Side-chain requirements of a minibinder for an actinomycete thioesterase domain

The site on this target, a thioesterase domain-containing protein from Actinomycetes, posed a mixed chemical problem. Exposed strand edges offered backbone groups for hydrogen bonding, while the neighboring surface interspersed nonpolar side chains with polar and charged ones. An 85-residue minibinder had to accommodate both. All structures were modeled, and the effects on binding are estimates that no experiment has tested.

Target sequence: MTDLTREAASAFVAAAGLELDEVSGTKVVGHIDLSADHHTPWGVVHGGVYTTAVESAASIGASTAVADRGEFAVGVHNGTDFLRARTEGRVDVVAVPIQQGRVQQLWSVVITATDTGKEVARGQVRLQNVPMPGSK

Starting binder sequence: DKYKGYVFAAFQFSGRDDDGNRYRAINLMIAKKDDDGRVKEFDSDAFRLNDDDFDFFKDGDSSEEFDDILRDVFEEVFDEFKKDR

Predicted structure:
């Protein structure tokens, strides 16, 4: 029996509303349709929405890149900058690798307002490649 | 082979609880790719780590127990993901 203590399932990832349109080991493209469900009490989109999107896009892309050799990627740092406030509308999420080494990867994620083309948030995620369970 | 068509990804982080004790936790993500390479559904679970239980970057002889724990966690997340779909 595992002795891990499970925390409650994270509804925050689902609440961010990220949809991934293209997933490969060298690029992830997605979008979020921002709405009042994403707001702080002050009526703007919560920065955690963007941080979660950066984490998810980079982690899934990085894991896709190493899946063929029986590995997945574990993010160990997420640095996300919030550049412009939004209240609604679609944002595009694009993640691409900066470096893909044998042990570690670094990914860049840019979130852009679809209507204006301006950056809303930008992040970098450092990840380490590790074996899938049972791969040895 | 049971995970064919699925992608697992994780993020490990640390913090302090209400008593000031350091803790570590893992978000483990699972996604299903369709034949076009799109992912419309993905989900995650969070697991608090004891100092000895989960360490993706560990060395030493605890790796077999770690692999067993990790397998159980992957299976739990996989089963929960499919149950809601």
């Amino acid at each position: 029996m595992t002795d891990l203590t499970r925390e409650a399932a994270s509804a925050f990832v689902a609440a961010a509303g990220l949809e991934l349109d293209e997933v490969s080991g060298t690029k992830v493209v997605g979008h979020i349709d921002l709405s009042a469900d994403h707001h702080t009490p002050w009526g703007v989109v919560h920065g955690g929405v963007y941080t979660t999107a950066v984490e998810s896009a980079a982690s899934i892309g990085a894991s896709t890149a190493v899946a063929d050799r029986g590995e997945f990627a574990v993010g160990v740092h997420n640095g996300t900058d919030f550049l412009r406030a939004r209240t609604e509308g679609r944002v595009d999420v694009v993640a691409v690798p900066i470096q893909q080494g044998r042990v570690q990867q670094l990914w860049s994620v840019v979130i852009t307002a679809t209507d204006t083309g301006k950056e809303v948030a930008r992040g970098q995620v450092r990840l380490q490649n590790v074996p899938m369970p049972g791969s040895k | 082979d049971k995970y064919k068509g699925y992608v697992f990804a994780a993020f490990q982080f640390s913090g302090r609880d209400d008593d000031g004790n350091r803790y570590r936790a893992i978000n483990l993500m699972i996604a299903k790719k369709d034949d076009d390479g799109r992912v419309k559904e993905f989900d995650s679970d969070a697991f608090r780590l004891n100092d000895d239980d989960f360490d993706f970057f560990k060395d030493g002889d605890s790796s077999e127990e770690f692999d067993d724990i990790l397998r159980d966690v992957f299976e739990e997340v996989f089963d929960e993901f499919k149950k809601d779909r």

Initially, the binder's first strand paired through Ala10 and Gln12 with target Ala73 and Gly75, and its third strand paired with target Thr5 and Glu7. Each step mutated the working design, the best binder so far, and was compared with it.

The first step combined Phe8His, Lys40His, Phe57Trp and Ile69Lys, and predicted binding was weaker. Binder Phe8 had rested on target Met132, Phe57 on Val74, Val76 and Gln128, and Ile69 on Leu4. Three packing residues thus changed in polarity or size, but the variant could not be placed reliably, and no one mutation could be blamed.

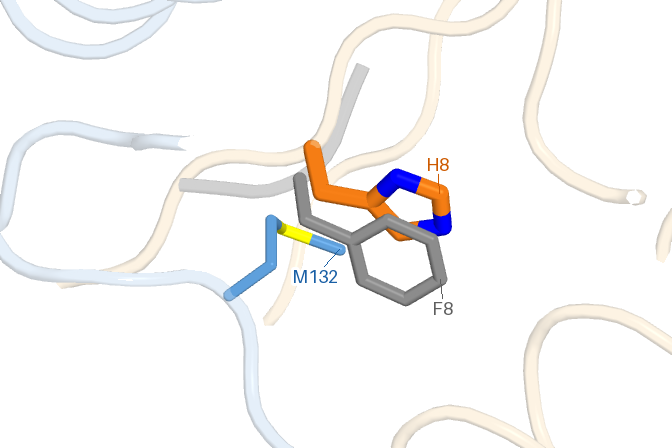
Phe8His beside target Met132, with the old side chain gray, the new one orange and target residues blue. Only one of the repeated predictions is pictured each time, with dashes for its possible hydrogen bonds; some don't hold up in repeat predictions, and the text doesn't count them.

Phe47Asp with Arg48Lys, both in the third strand, underperformed in silico. Phe47 had lain against target Arg6, and aspartate formed no lasting contact despite its complementary charge. Lys48 lacked the backbone bond that Arg48 had made to target Thr5. The binder shifted, and its Ala10 lost the pairing with target Ala73 and Gly75.

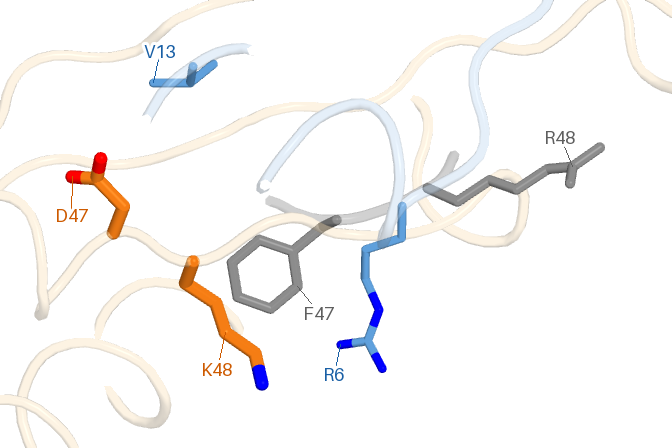
Arg48Lys and Phe47Asp with target Arg6 and Val13, the old binder overlaid on the new pose.

Phe8Tyr alone produced a large predicted loss, with no dependable binding arrangement. The backbone bond from this first-strand position to target Ser63 needed no particular side chain, so the added hydroxyl may have been too bulky or polar for the space near target Met132.

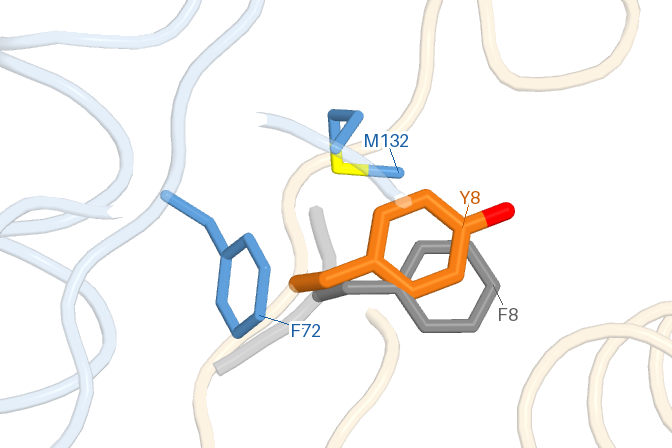
Phe8Tyr with target Phe72 and Met132.

Lys40Leu was predicted to bind worse, and its placement was uncertain. This third-strand lysine had made no steady contact with the target, so the contacts did not explain the result.

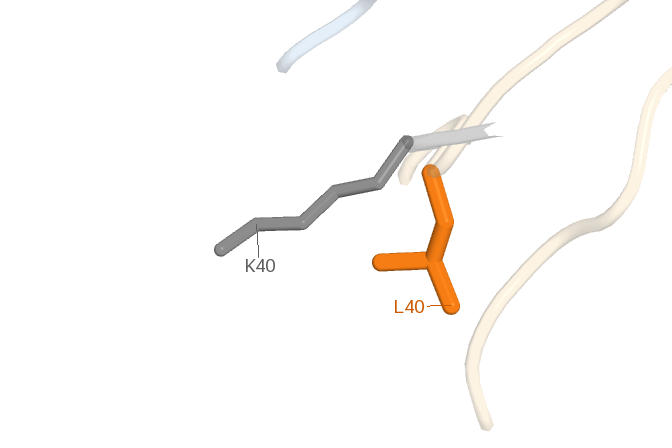
Lys40Leu overlaid on the earlier design's pose, with no target residue near enough to draw.

Phe54Trp left predicted binding about the same. The larger ring gave up this loop position's contact with target Leu4, while binder Met29 reached target Ile60 and Ala10 bonded to Ser59. The lost contact was apparently dispensable or offset, and the starting sequence was kept.

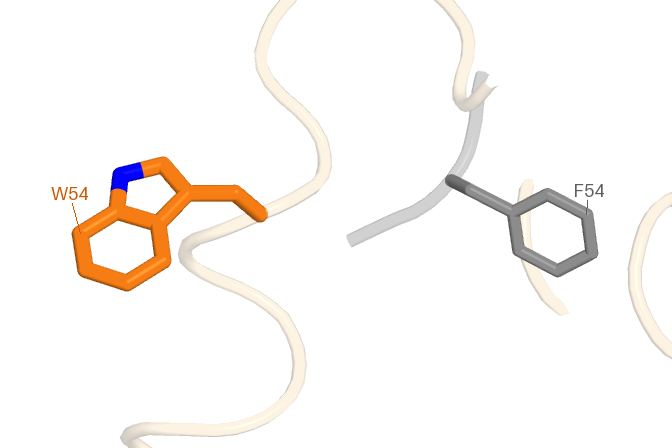
Phe54Trp, with the old binder overlaid on the new pose and no target residue within drawing range.

Phe74Ile, in the binder's helix, outperformed the starting design in silico. Isoleucine touched the same target residues as the ring had: Phe72, Met132 and Pro133. Elsewhere, binder Gln12 settled against target Val74 and Val76 and Asn50 paired with target Asp3, although Phe56 and Leu70 lost packing. A smaller hydrophobic group may have let the binder seat better. This variant became the working design.

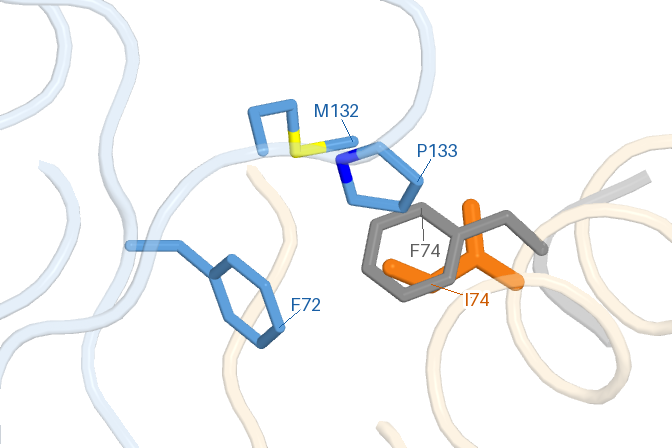
Phe74Ile with target Phe72, Met132 and Pro133.

Gln12Val with Asp45Ala brought a predicted gain and was carried forward. Val12 gave up glutamine's hydrogen bond to the target Val76 backbone but kept the pairing with Gly75 and the packing on Val74 and Val76. Valine favors strands and plausibly suited these nonpolar neighbors. In the third strand, Ala45 still touched target Arg6 but could not form aspartate's salt bridge. The two contributions were not separated.

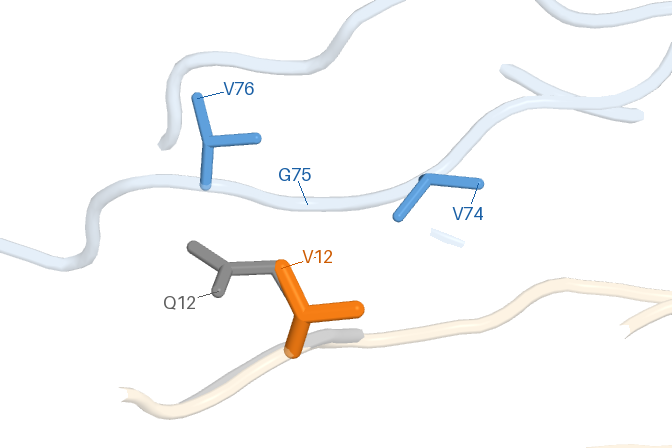
Gln12Val with target Val74, Gly75 and Val76.

Gly5Asn with Arg71His made no appreciable predicted difference and was not kept. Binder loop position 5 stayed clear of the target, and histidine in the helix rested on target Pro133 as arginine had.

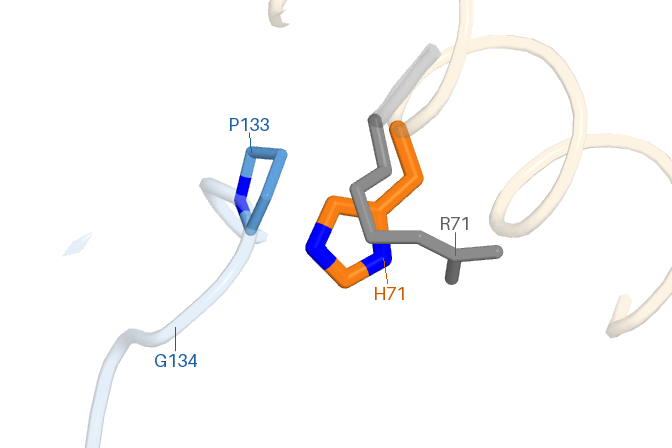
Arg71His with target Pro133 and Gly134.

With Phe8Gln, predicted binding was much weaker, and no reliable complex emerged. A flexible amide had replaced the ring against target Met132. Taken with the histidine and tyrosine variants, this suggested a need for a nonpolar side chain of closely matched shape.

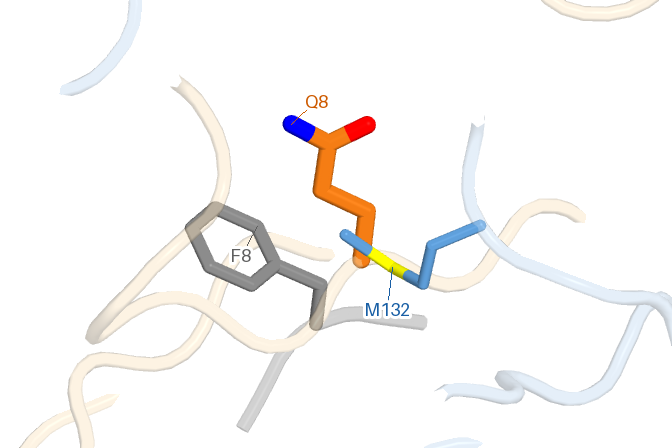
Phe8Gln beside target Met132.

Ala10Gly with Asp72Asn was about neutral in silico and was set aside. Gly10 lost the methyl contact with target Val74 but preserved the backbone bonds to Ala73 and Gly75, suggesting that the main chain mattered most here. In the helix, Asn72 dropped aspartate's hydrogen bond to target Thr2.

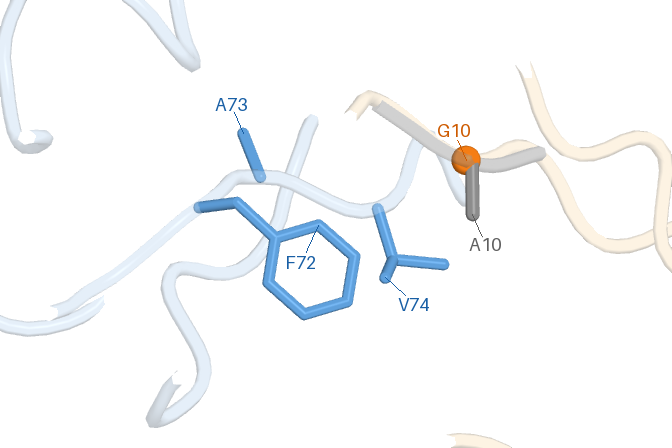
Ala10Gly with target Phe72, Ala73 and Val74.

Arg38Ser with Asp67His likewise left predicted binding essentially unchanged, and neither was retained. Binder loop residue Arg38 had only grazed target Asp21, and serine lost that contact. His67 in the helix exchanged a marginal contact with target Pro131 for packing on Pro133, without evident net benefit.

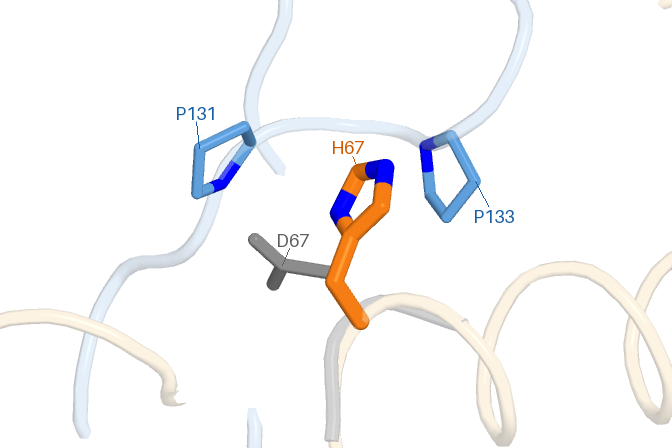
Asp67His with target Pro131 and Pro133.

For Arg48Thr with Glu76Asp, predicted binding was comparable, and the working design stood. Thr48 kept the backbone bond to target Thr5 and hydrogen-bonded to Glu7, while Asp76 in the helix preserved the salt bridge to target Arg6. Strand pairing therefore did not require arginine at binder position 48.

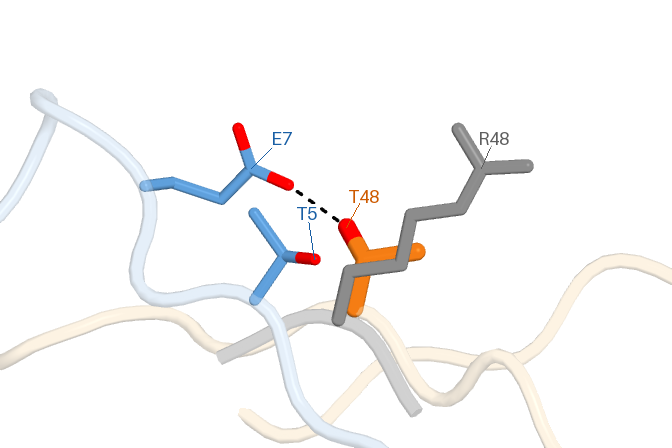
Arg48Thr with target Thr5 and Glu7.

Phe11Tyr, Phe47Met, Ser62Thr and Phe66His together underperformed by a wide margin in silico. Binder Phe11 had nestled among target Glu55, Gly75, Val76, His77, Asn78 and Val125, whereas tyrosine retained only Glu55 and Gly75, perhaps for lack of room for its hydroxyl. Met47 moved from target Arg6 to Thr2 and Leu4, Thr62 lost Val130, and His66 traded Val74 for Val130. Any of these could have contributed.

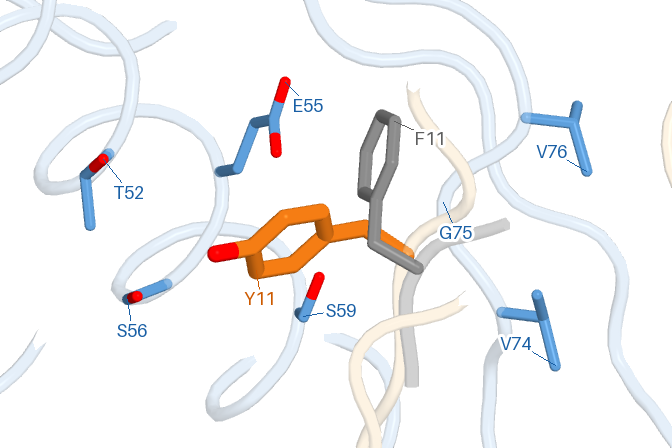
Phe11Tyr with target Thr52, Glu55, Ser56, Ser59, Val74, Gly75 and Val76.

Phe13Asn with Phe57Gln was predicted to bind far worse. In the first strand, Asn13 lost a faint contact with target Glu55. Loop residue Phe57 had covered target Val74, Val76 and Gln128, but glutamine merely brushed Val76, and binder Phe11 also lost packing. Uncovering the valines was a plausible cause, though it was not isolated.

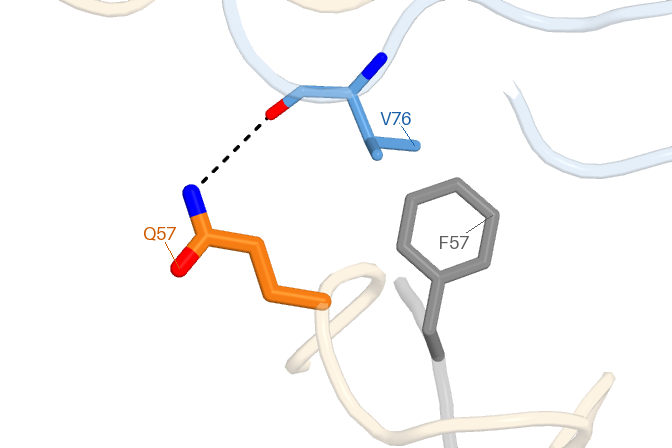
Phe57Gln with target Val76, the old binder overlaid on the new pose.

Asp61Ile caused a large predicted loss. The loop aspartate had scarcely reached target Gln128, while isoleucine packed against Val74, Gln128 and Val130. However, binder Asn50 lost its backbone pairing and other contacts with target Asp3. Added hydrophobic contact here may have come at the expense of the loop's shape or the binder's overall seating.

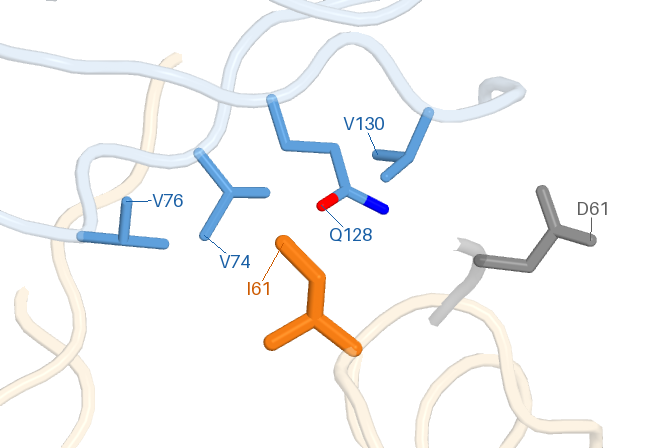
Asp61Ile with target Val74, Val76, Gln128 and Val130, the old binder overlaid on the new pose.

Phe11Leu with Asp61Met also made predicted binding much weaker. Like tyrosine, Leu11 touched target Glu55 and Gly75 but missed Val76, His77, Asn78 and Val125. Met61 packed on target Val74, Val76 and Gln128, while binder Leu49 lost target Leu4. Both mutations echoed earlier losses, so either could have been responsible.

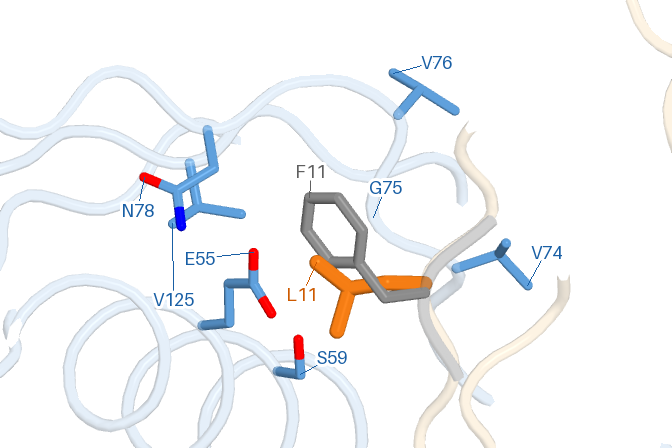
Phe11Leu with target Glu55, Ser59, Val74, Gly75, Val76, Asn78 and Val125.

Phe8Gly with Leu49Pro underperformed severely in silico, leaving the binder's placement unresolved. Glycine removed the ring that had met target Met132. Proline replaced a leucine lying on target Leu4 and, lacking an amide hydrogen, may have disrupted the third strand.

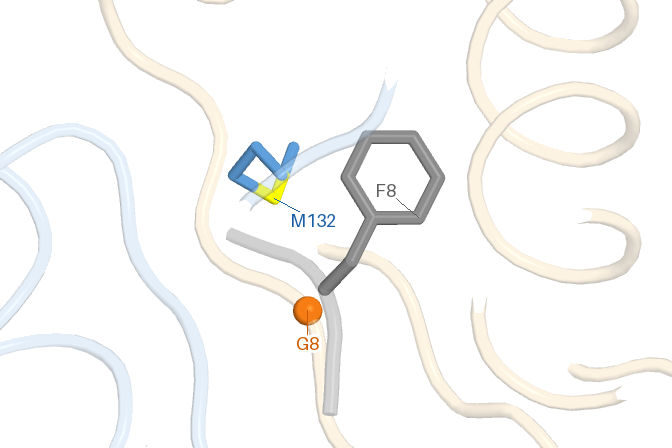
Phe8Gly beside target Met132.

Ala31Leu, Ser44Ile, Arg71His and Val73Ile were together predicted to bind better and formed the new working design. In the second strand, Leu31 packed on target Ile60, which alanine had hardly reached. In the third, Ile44 met target Ala14, where serine had only skimmed Val13. Both extended nonpolar contact. His71 kept target Pro133, added Met132 and hydrogen-bonded to the Pro131 backbone, while Ile73 remained marginal to target Leu4. No single mutation could be credited, and Arg71His had earlier been part of a neutral pair.

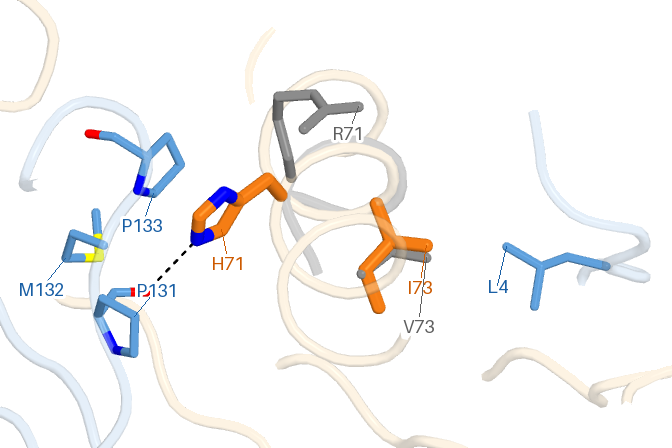
Arg71His and Val73Ile with target Leu4, Pro131, Met132 and Pro133.

Asp53Val with Phe81Leu gave a predicted loss and was discarded. Neither the loop position nor the helix position engaged the target before or after. Binder Lys33 and Asn50 lost hydrogen bonds to target Val23 and Asp3, respectively, hinting at an indirect effect that the contacts could not establish.

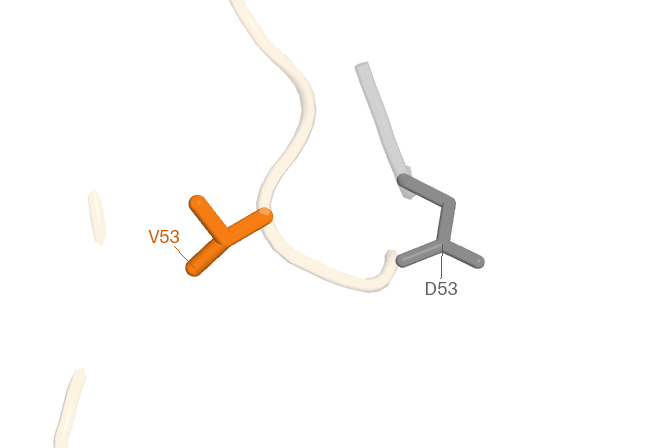
Asp53Val, with the old binder overlaid on the new pose and no target residue close enough to show.

The best design overall carried Gln12Val, Ala31Leu, Ser44Ile, Asp45Ala, Arg71His, Val73Ile and Phe74Ile. It was predicted to bind far better than the starting design, with a confidently modeled interface.

Final binder sequence: DKYKGYVFAAFVFSGRDDDGNRYRAINLMILKKDDDGRVKEFDIAAFRLNDDDFDFFKDGDSSEEFDDILHDIIEEVFDEFKKDR

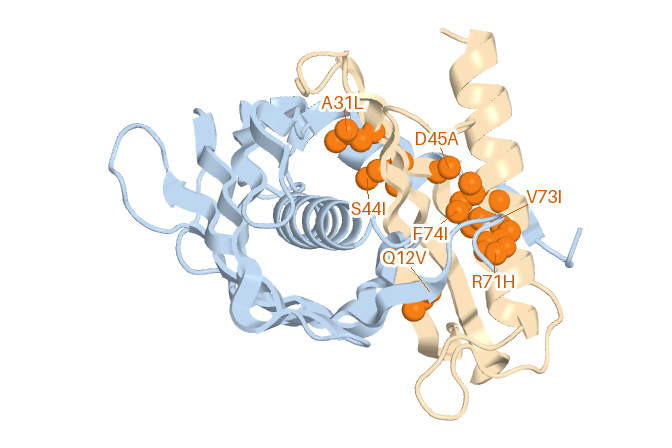
The final complex, with the target pale blue, the binder pale orange and side chains that differ from the start as orange spheres.

The predictions favored a binder that paired with both target strand edges, through positions 10 and 12 at Ala73 and Gly75 and through positions 46, 48 and 50 at Glu7, Thr5 and Asp3. Around this framework they favored phenylalanine at binder position 8 against target Met132, at 11 between Glu55 and Val125, at 57 over Val76, and at 47 against Arg6, although only position 8 was tested alone. Aliphatic side chains suited the rest: isoleucine at 74 against target Phe72 and Pro133 and, as parts of combinations, valine at 12, leucine at 31 and isoleucine at 44. Target Arg6 kept an acidic partner at binder position 76, either glutamate or aspartate. The predictions argued against polar replacements for those phenylalanines, even tyrosine, against hydrophobic residues at 61, and against assuming that a position without target contacts, such as Lys40, was free to change.